# Shaping a two-helix minibinder for a C40 family peptidase

The surface this binder covers has two parts: a largely hydrophobic helix at the target's N-terminus, and a more polar patch of serines, aromatic rings and basic side chains. The target is a C40 family peptidase/lipoprotein from Pasteurellaceae, and the binder has 70 residues. None of these designs has been made or assayed; structures and outcomes alike are computed.

Target sequence: MQNTMIKFLSHLGKMVSFCLIFSLLTLYSHNAMASLSTKAATPSQLAKSNKSSHINASQKVLNVYRQWAGTRYRLGGTSKAGIDCSAFVKTTMSAAFNVHLPRSTAEQRYSGRAIAKSELRPGDLVFFRKNHHVGVYVGGGKFVHAGSSTGVTIASLSDRYWAKTYTQSRRVL

Starting binder: DFERELLKAQYAVLEKMIDTMEDLIDDLHELVEESGGDAQRFFMRLLRAHEGMYAQLRIMEKQYEAALAQ

Predicted complex (target, then binder):
């Protein structure tokens, strides 16, 4: 409780500094950005998967994903009303592969064997934020997860945030 | 030229702000995980607001990158 208050006060200090810098940036950049372009960038789309056993595993994960896509995030949640990251991974691995993982991310981080990022195959687990967030790899540098703001979605390992916070990968299959 | 150097300087500041927002988001994830009840709901609301701001910063980042690629 006291540790939480200290962390929150530190967060507030950082936010004040951020807001001051952001206000200055928006004032300075208003003219420059307006003169260059107002066009929004169009996001790119998903690449298709490969073949053979990797296609089968990727398809199994994606079939579960399609049933859950857009489900909102809820800490401690286990249902379509709301689900958290480790519950979604547990549900996905059970449904796709009949593999039964522990409920918490804290336990899932020790499941299976550690593998290098370069060894990833569809169905492998990917961990982020010092092992506090988890998803399931589907190939092509992509993974499925329950994101705190997005809900259940597909994300990229090359995305700045996920690349920065990547922690480890585990193979449970 | 001066205009291009100004864009580079603004981009560098934006990159630092994005790094800071990522750290702030991680702080809030810890606060949510360590709390319960009303405090946890409050931290979740802050987290979603920060993630919204992060999304806007990433849009600006793409705009600067496109301008600087010309």
């Amino acid at each position: 409780m006291q540790n939480t208050m200290i962390k929150f006060l530190s967060h507030l200090g950082k936010m004040v500094s951020f807001c001051l810098i952001f206000s200055l940036l928006t004032l300075y950049s208003h003219n420059a950005m307006a003169s260059l372009s107002t066009k929004a960038a169009t996001p790119s789309q998903l690449a298709k998967s490969n073949k053979s056993s990797h296609i089968n595993a990727s398809q199994k994960v994606l079939n579960v994903y399609r049933q859950w896509a857009g489900t909102r995030y809820r800490l401690g949640g286990t249902s379509k009303a709301g689900i958290d990251c480790s519950a979604f991974v547990k549900t996905t691995m059970s449904a796709a592969f009949n593999v039964h993982l522990p409920r918490s991310t804290a336990e899932q981080r020790y499941s299976g064997r550690a593998i290098a990022k370069s060894e990833l195959r569809p169905g492998d687990l990917v961990f982020f934020r010092k092992n506090h967030h988890v998803g399931v790899y589907v190939g092509g540098g992509k993974f499925v997860h329950a994101g705190s703001s997005t809900g259940v979605t597909i994300a990229s390992l090359s995305d700045r945030y996920w690349a920065k916070t990547y922690t480890q990968s585990r193979r449970v299959l | 030229d001066f205009e291009r150097e100004l864009l580079k300087a603004q981009y560098a500041v934006l990159e630092k702000m994005i790094d800071t927002m990522e750290d702030l988001i991680d702080d809030l994830h810890e606060l949510v995980e360590e709390s319960g009840g009303d405090a946890q709901r409050f931290f979740m609301r802050l987290l979603r607001a920060h993630e919204g701001m992060y999304a806007q910063l990433r849009i600006m980042e793409k705009q600067y990158e496109a301008a600087l690629a010309q």

Residues belong to the binder unless marked as the target's. Each variant is built on, and compared with, the best design so far.

## 1. Leu24→Met and His50→Phe

The modelled interaction gets much stronger, and both replacements are carried forward. In a shifted pose, Met24 keeps leucine's contacts with target His11 and Met15, trading target Lys14 for Phe8 and Leu12. Position 50 gives up a hydrogen bond to target His11 and rests against target Phe8. A more hydrophobic face plausibly suits this helix, though neither replacement is tested alone.

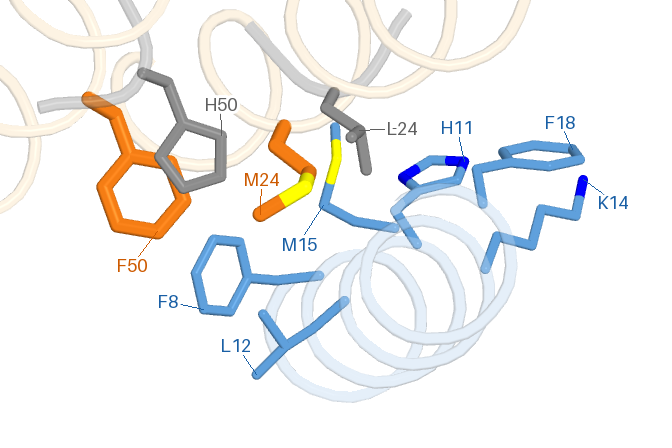
Leu24→Met and His50→Phe near target Phe8, His11, Leu12 and Met15, with old side chains gray, new ones orange and target residues blue. Only one of the repeated predictions is pictured each time, with dashes for its possible hydrogen bonds; the description keeps to bonds found in a majority of the models.

## 2. Gln10→Val and Glu15→Arg

Predicted affinity is lower. Valine still touches target Phe22 and Leu25 but loses glutamine's hydrogen bonds. Arg15 turns a salt bridge with target Arg160 into a meeting of positive charges. Either change could account for the loss.

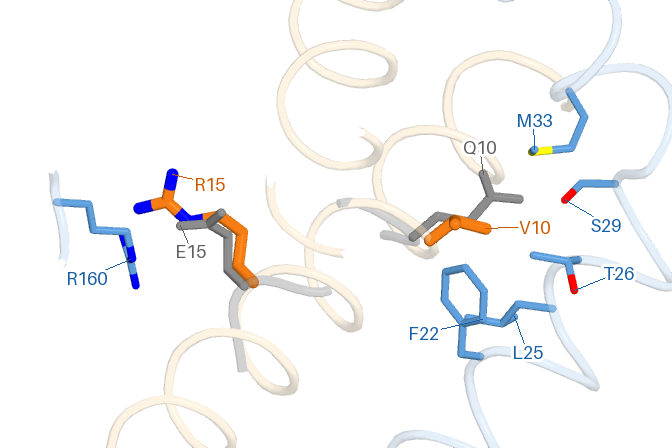
Gln10→Val and Glu15→Arg with target Phe22, Leu25, Ser29 and Arg160.

## 3. Met24→Tyr and Glu51→Ile

This pair is computed to be strongly unfavorable. Tyrosine retains methionine's neighbors and adds hydrogen bonds to the target backbone, while isoleucine forfeits those from Glu51 to target Ser148 and Ser149. I suspect the lost serine bonds, although tyrosine's bulk may also cost something.

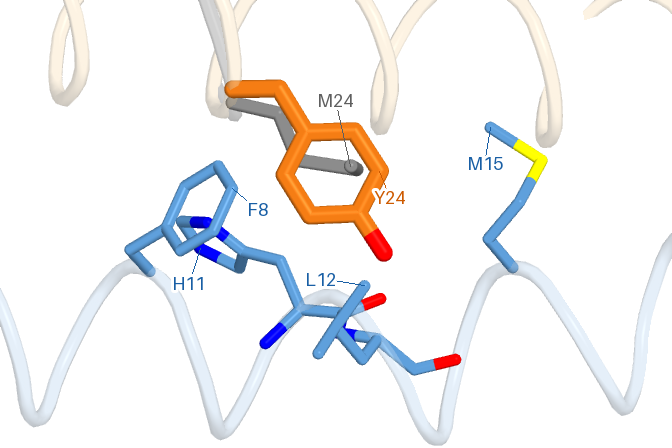
Met24→Tyr among target Phe8, His11, Leu12 and Met15.

## 4. Glu51→His and Tyr54→Gln

The variant is inferior by the score. Histidine preserves a hydrogen bond to target Ser148 but none to Ser149, and Gln54 only grazes target Tyr161, where Tyr54 makes a firm contact. Both changes appear to loosen the polar patch's fit to the binder.

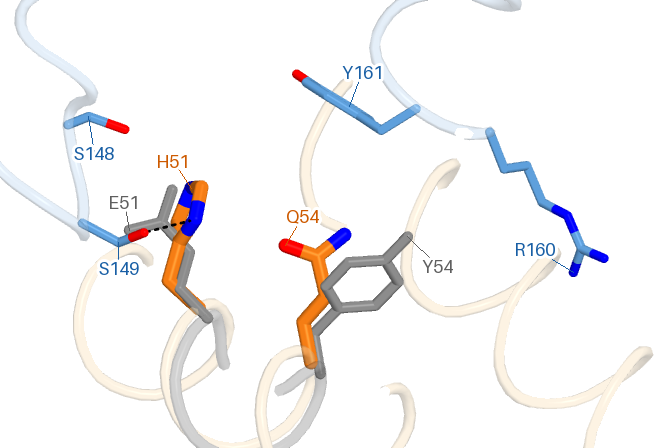
Glu51→His and Tyr54→Gln beside target Ser148, Ser149 and Tyr161.

## 5. Glu30→Ser and Ala67→Gln

Predicted affinity is essentially unchanged, and neither replacement is kept. Serine drops the salt bridge to target Lys7, while position 67 stays on the fringe of the interface. That bridge looks dispensable.

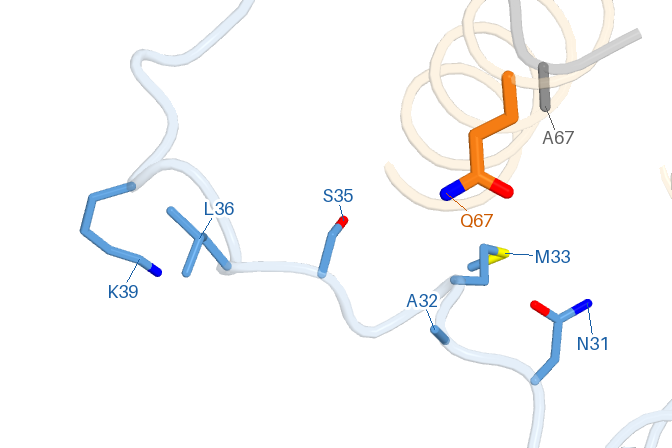
Ala67→Gln near target Ala32, Ser35 and Leu36.

## 6. Glu22→Tyr and Phe50→Asp

By the model, this variant is far less likely to bind. It cannot be placed reliably, so we have only the old contacts to read. Removing Glu22's salt bridges to target Arg160 and Lys164 could be costly, as could putting a charge beside target Phe8.

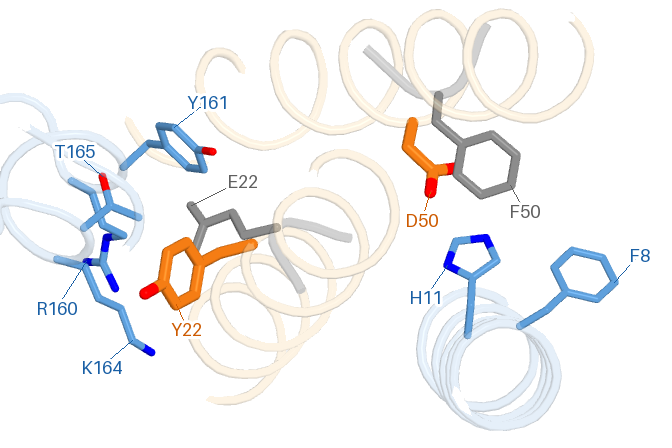
Glu22→Tyr and Phe50→Asp with target Phe8, Arg160 and Lys164.

## 7. Phe50→Leu and Gln63→Met

The modelled interaction holds about level, so the best design so far stands. Leucine scarcely reaches target Phe8, whereas Met63 makes fuller contact with target Leu36. The effects may cancel, or both may be small.

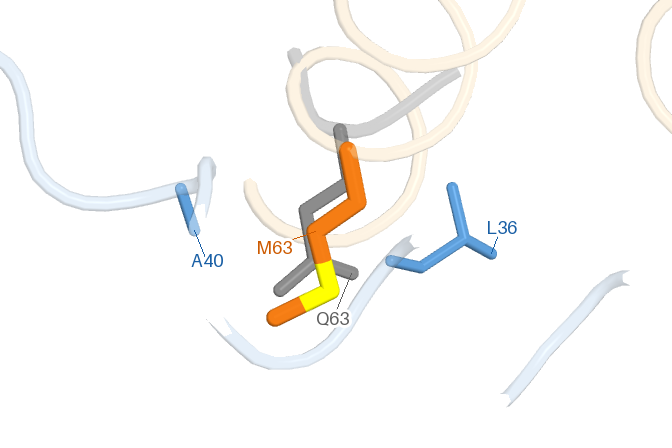
Gln63→Met beside target Leu36 and Ala40.

## 8. Met24→Pro and Ala66→Arg

Here predicted affinity is much lower. Proline loses methionine's contacts with target Leu12 and Met15 and, lacking a backbone amide hydrogen, probably disturbs the binder's first helix. Position 66 only brushes target Lys39 either way, making it the weaker suspect.

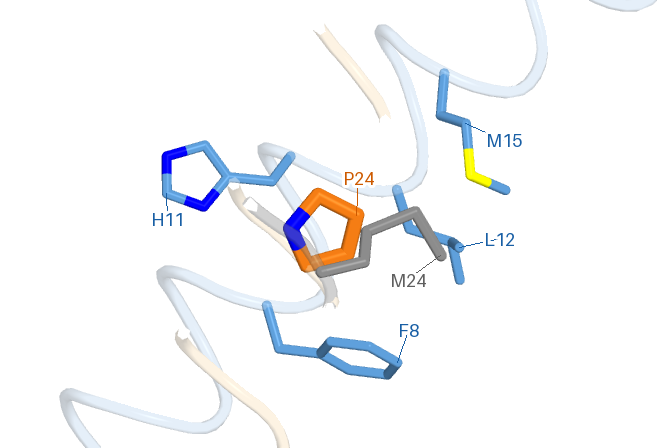
Met24→Pro facing target Phe8, His11, Leu12 and Met15.

## 9. Glu22→Arg and Leu28→Met

The result is far inferior by the score. Arg22 hydrogen-bonds to target Tyr161, but sacrifices the bridges to target Arg160 and Lys164 and sits near the like charge of target Arg129. Position 28 still meets target Phe8, so charge reversal is the likelier cause.

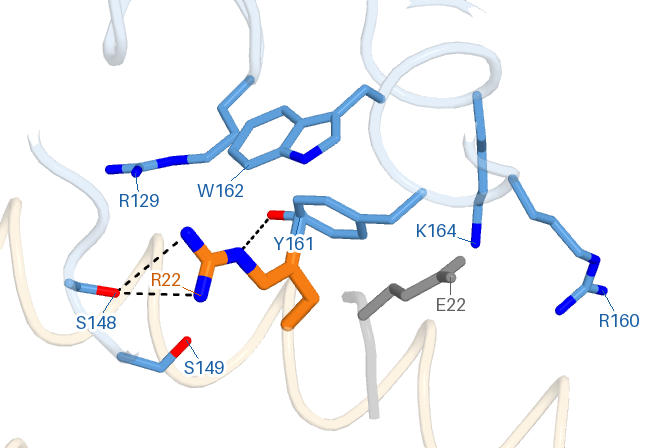
Glu22→Arg amid target Arg129, Arg160, Tyr161 and Lys164.

## 10. Asp26→Asn and Arg48→Gln

Together these are computed to be favorable, and both join the best design so far. Asn26 keeps the hydrogen bond to target Tyr161 and now leans on that residue instead of target Arg129. Gln48 loses a hydrogen bond to the backbone of target Tyr73 but removes a positive charge near target Arg72. Better packing, reduced repulsion or both could explain the gain.

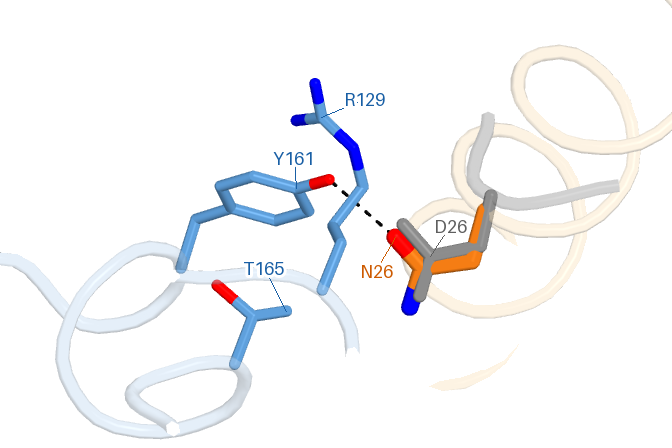
Asp26→Asn near target Arg129, Tyr161 and Thr165.

## 11. Ile25→Glu and Glu34→Pro

The modelled interaction gets much weaker. Glu25 largely loses isoleucine's contact with target Tyr161. Pro34 still touches target Met1, but the hydrogen bonds to its backbone and to target Thr4 disappear. Proline may also strain the binder's helix.

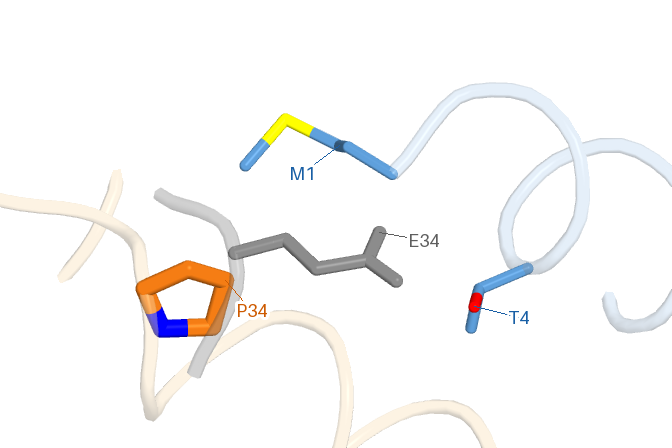
Glu34→Pro beside target Met1 and Thr4.

## 12. Glu22→Lys and Glu51→Met

Binding becomes far less likely, by the model. Neither new side chain finds a lasting partner, so Glu22's salt bridges and Glu51's serine bonds vanish together. The binder shifts, and Glu15 and Asp19 lose their bridges to target Arg160 too. The replaced glutamates may help hold the binder in register.

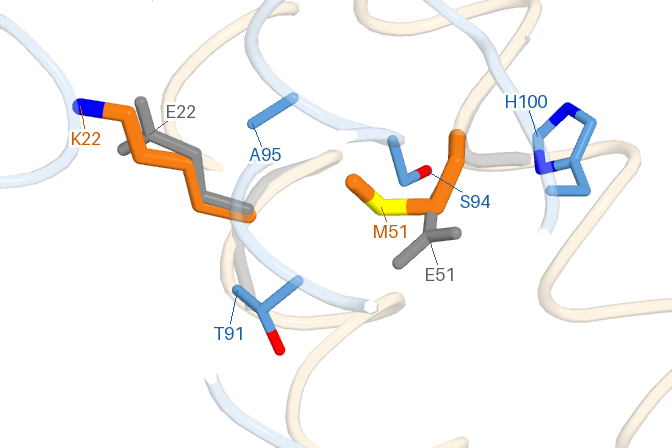
Glu22→Lys and Glu51→Met, with the old binder overlaid on the new pose and target Thr91, Ser94, Ala95 and His100 drawn.

## 13. Glu33→Asp and Lys62→Leu

These replacements are computed to be highly unfavorable. Aspartate, one methylene shorter, loses the hydrogen bond and packing with target His132. The pose moves, Glu15 parts from target Arg160, and the previously free binder position 62 grazes the target's own Leu62. Reach at position 33 may matter, though the new leucine could also encourage the shift.

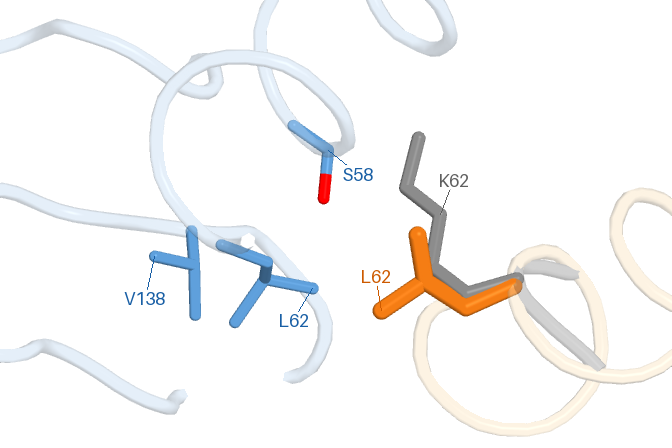
Lys62→Leu near target Ser58, Leu62 and Val138, with the old binder overlaid on the new pose.

## 14. His29→Gln and Glu33→Thr

Predicted affinity is far lower. Yet Gln29 adds a hydrogen bond to target Arg129, and Thr33 maintains one to target His132. Elsewhere, Asn26 loses packing against target Tyr161, and Leu46 against target Phe8, but other contacts form. The contacts do not readily explain so large a drop.

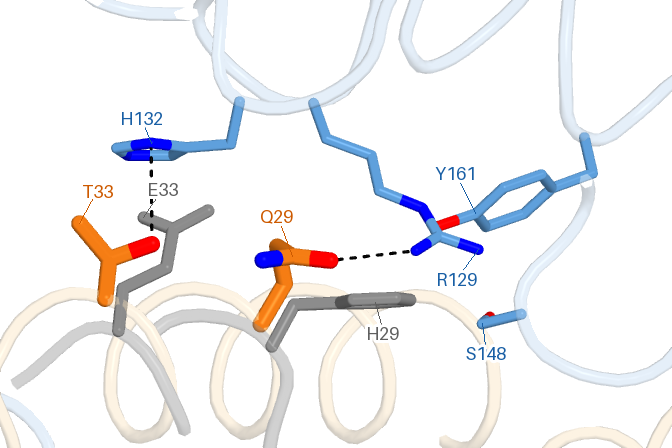
His29→Gln and Glu33→Thr beside target Arg129 and His132.

## 15. Gln10→Tyr and Val32→Gln

By the score, this variant is inferior. Tyrosine adds hydrogen bonds to target Thr26 and reaches target Met33, while position 32 remains marginal. However, Met17, Leu46 and Tyr64 each lose a contact along the target helix, so accommodating the ring may compromise packing elsewhere.

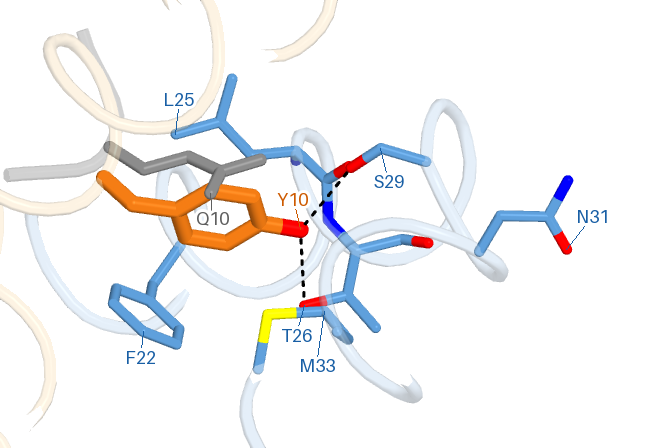
Gln10→Tyr among target Phe22, Leu25, Thr26 and Met33.

## 16. Met24→Leu and Glu34→Gln

The pair is computed to be roughly neutral and is not adopted. Both side chains reproduce their predecessors' contacts. Leucine's easy return hints that the first variant's gain owes more to Phe50, without proving it.

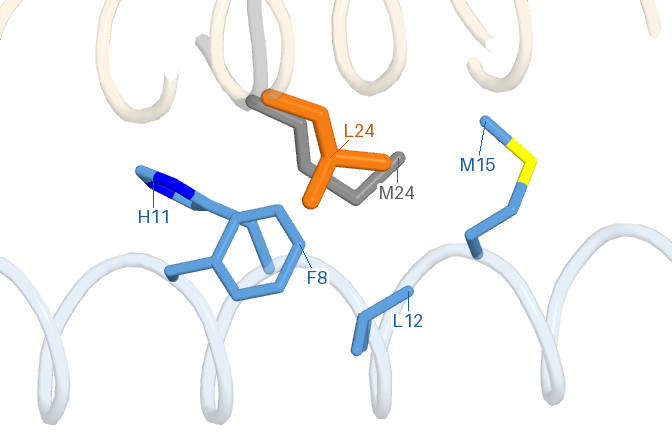
Met24→Leu against target Phe8, His11, Leu12 and Met15.

## What this target wants from a binder

The best design overall is variant 10, carrying Leu24→Met, Asp26→Asn, Arg48→Gln and His50→Phe. Its predicted affinity is much higher than the starting binder's, and its interface is modelled with confidence.

Final binder: DFERELLKAQYAVLEKMIDTMEDMINDLHELVEESGGDAQRFFMRLLQAFEGMYAQLRIMEKQYEAALAQ

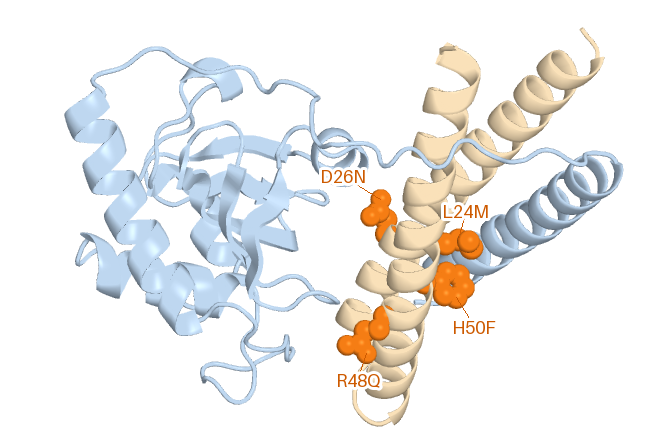
The final complex, with the target pale blue, the binder pale orange and side chains that differ from the start as orange spheres.

Along the target's N-terminal helix, the predictions favor hydrophobic side chains around its Phe8: methionine or leucine at binder position 24, and phenylalanine, or perhaps leucine, at 50. Met17 and Gln10 continue the contact along that helix, while glutamate or glutamine at 34 hydrogen-bonds to its beginning.

On the polar patch, they favor Glu15 and Glu22 facing target Arg160, with Glu22 also bridging to target Lys164. Glu51 bonds to the target serines, Glu33 reaches target His132, and Ile25, Asn26 and Tyr54 surround target Tyr161. Neutral glutamine appears to suit position 48.

Because the replacements come in pairs, these individual preferences remain inferences. The predictions argue against positive charges at 15 or 22, acids at 25 or 50, nonpolar residues at 51, shorter side chains at 33, and proline within the first helix.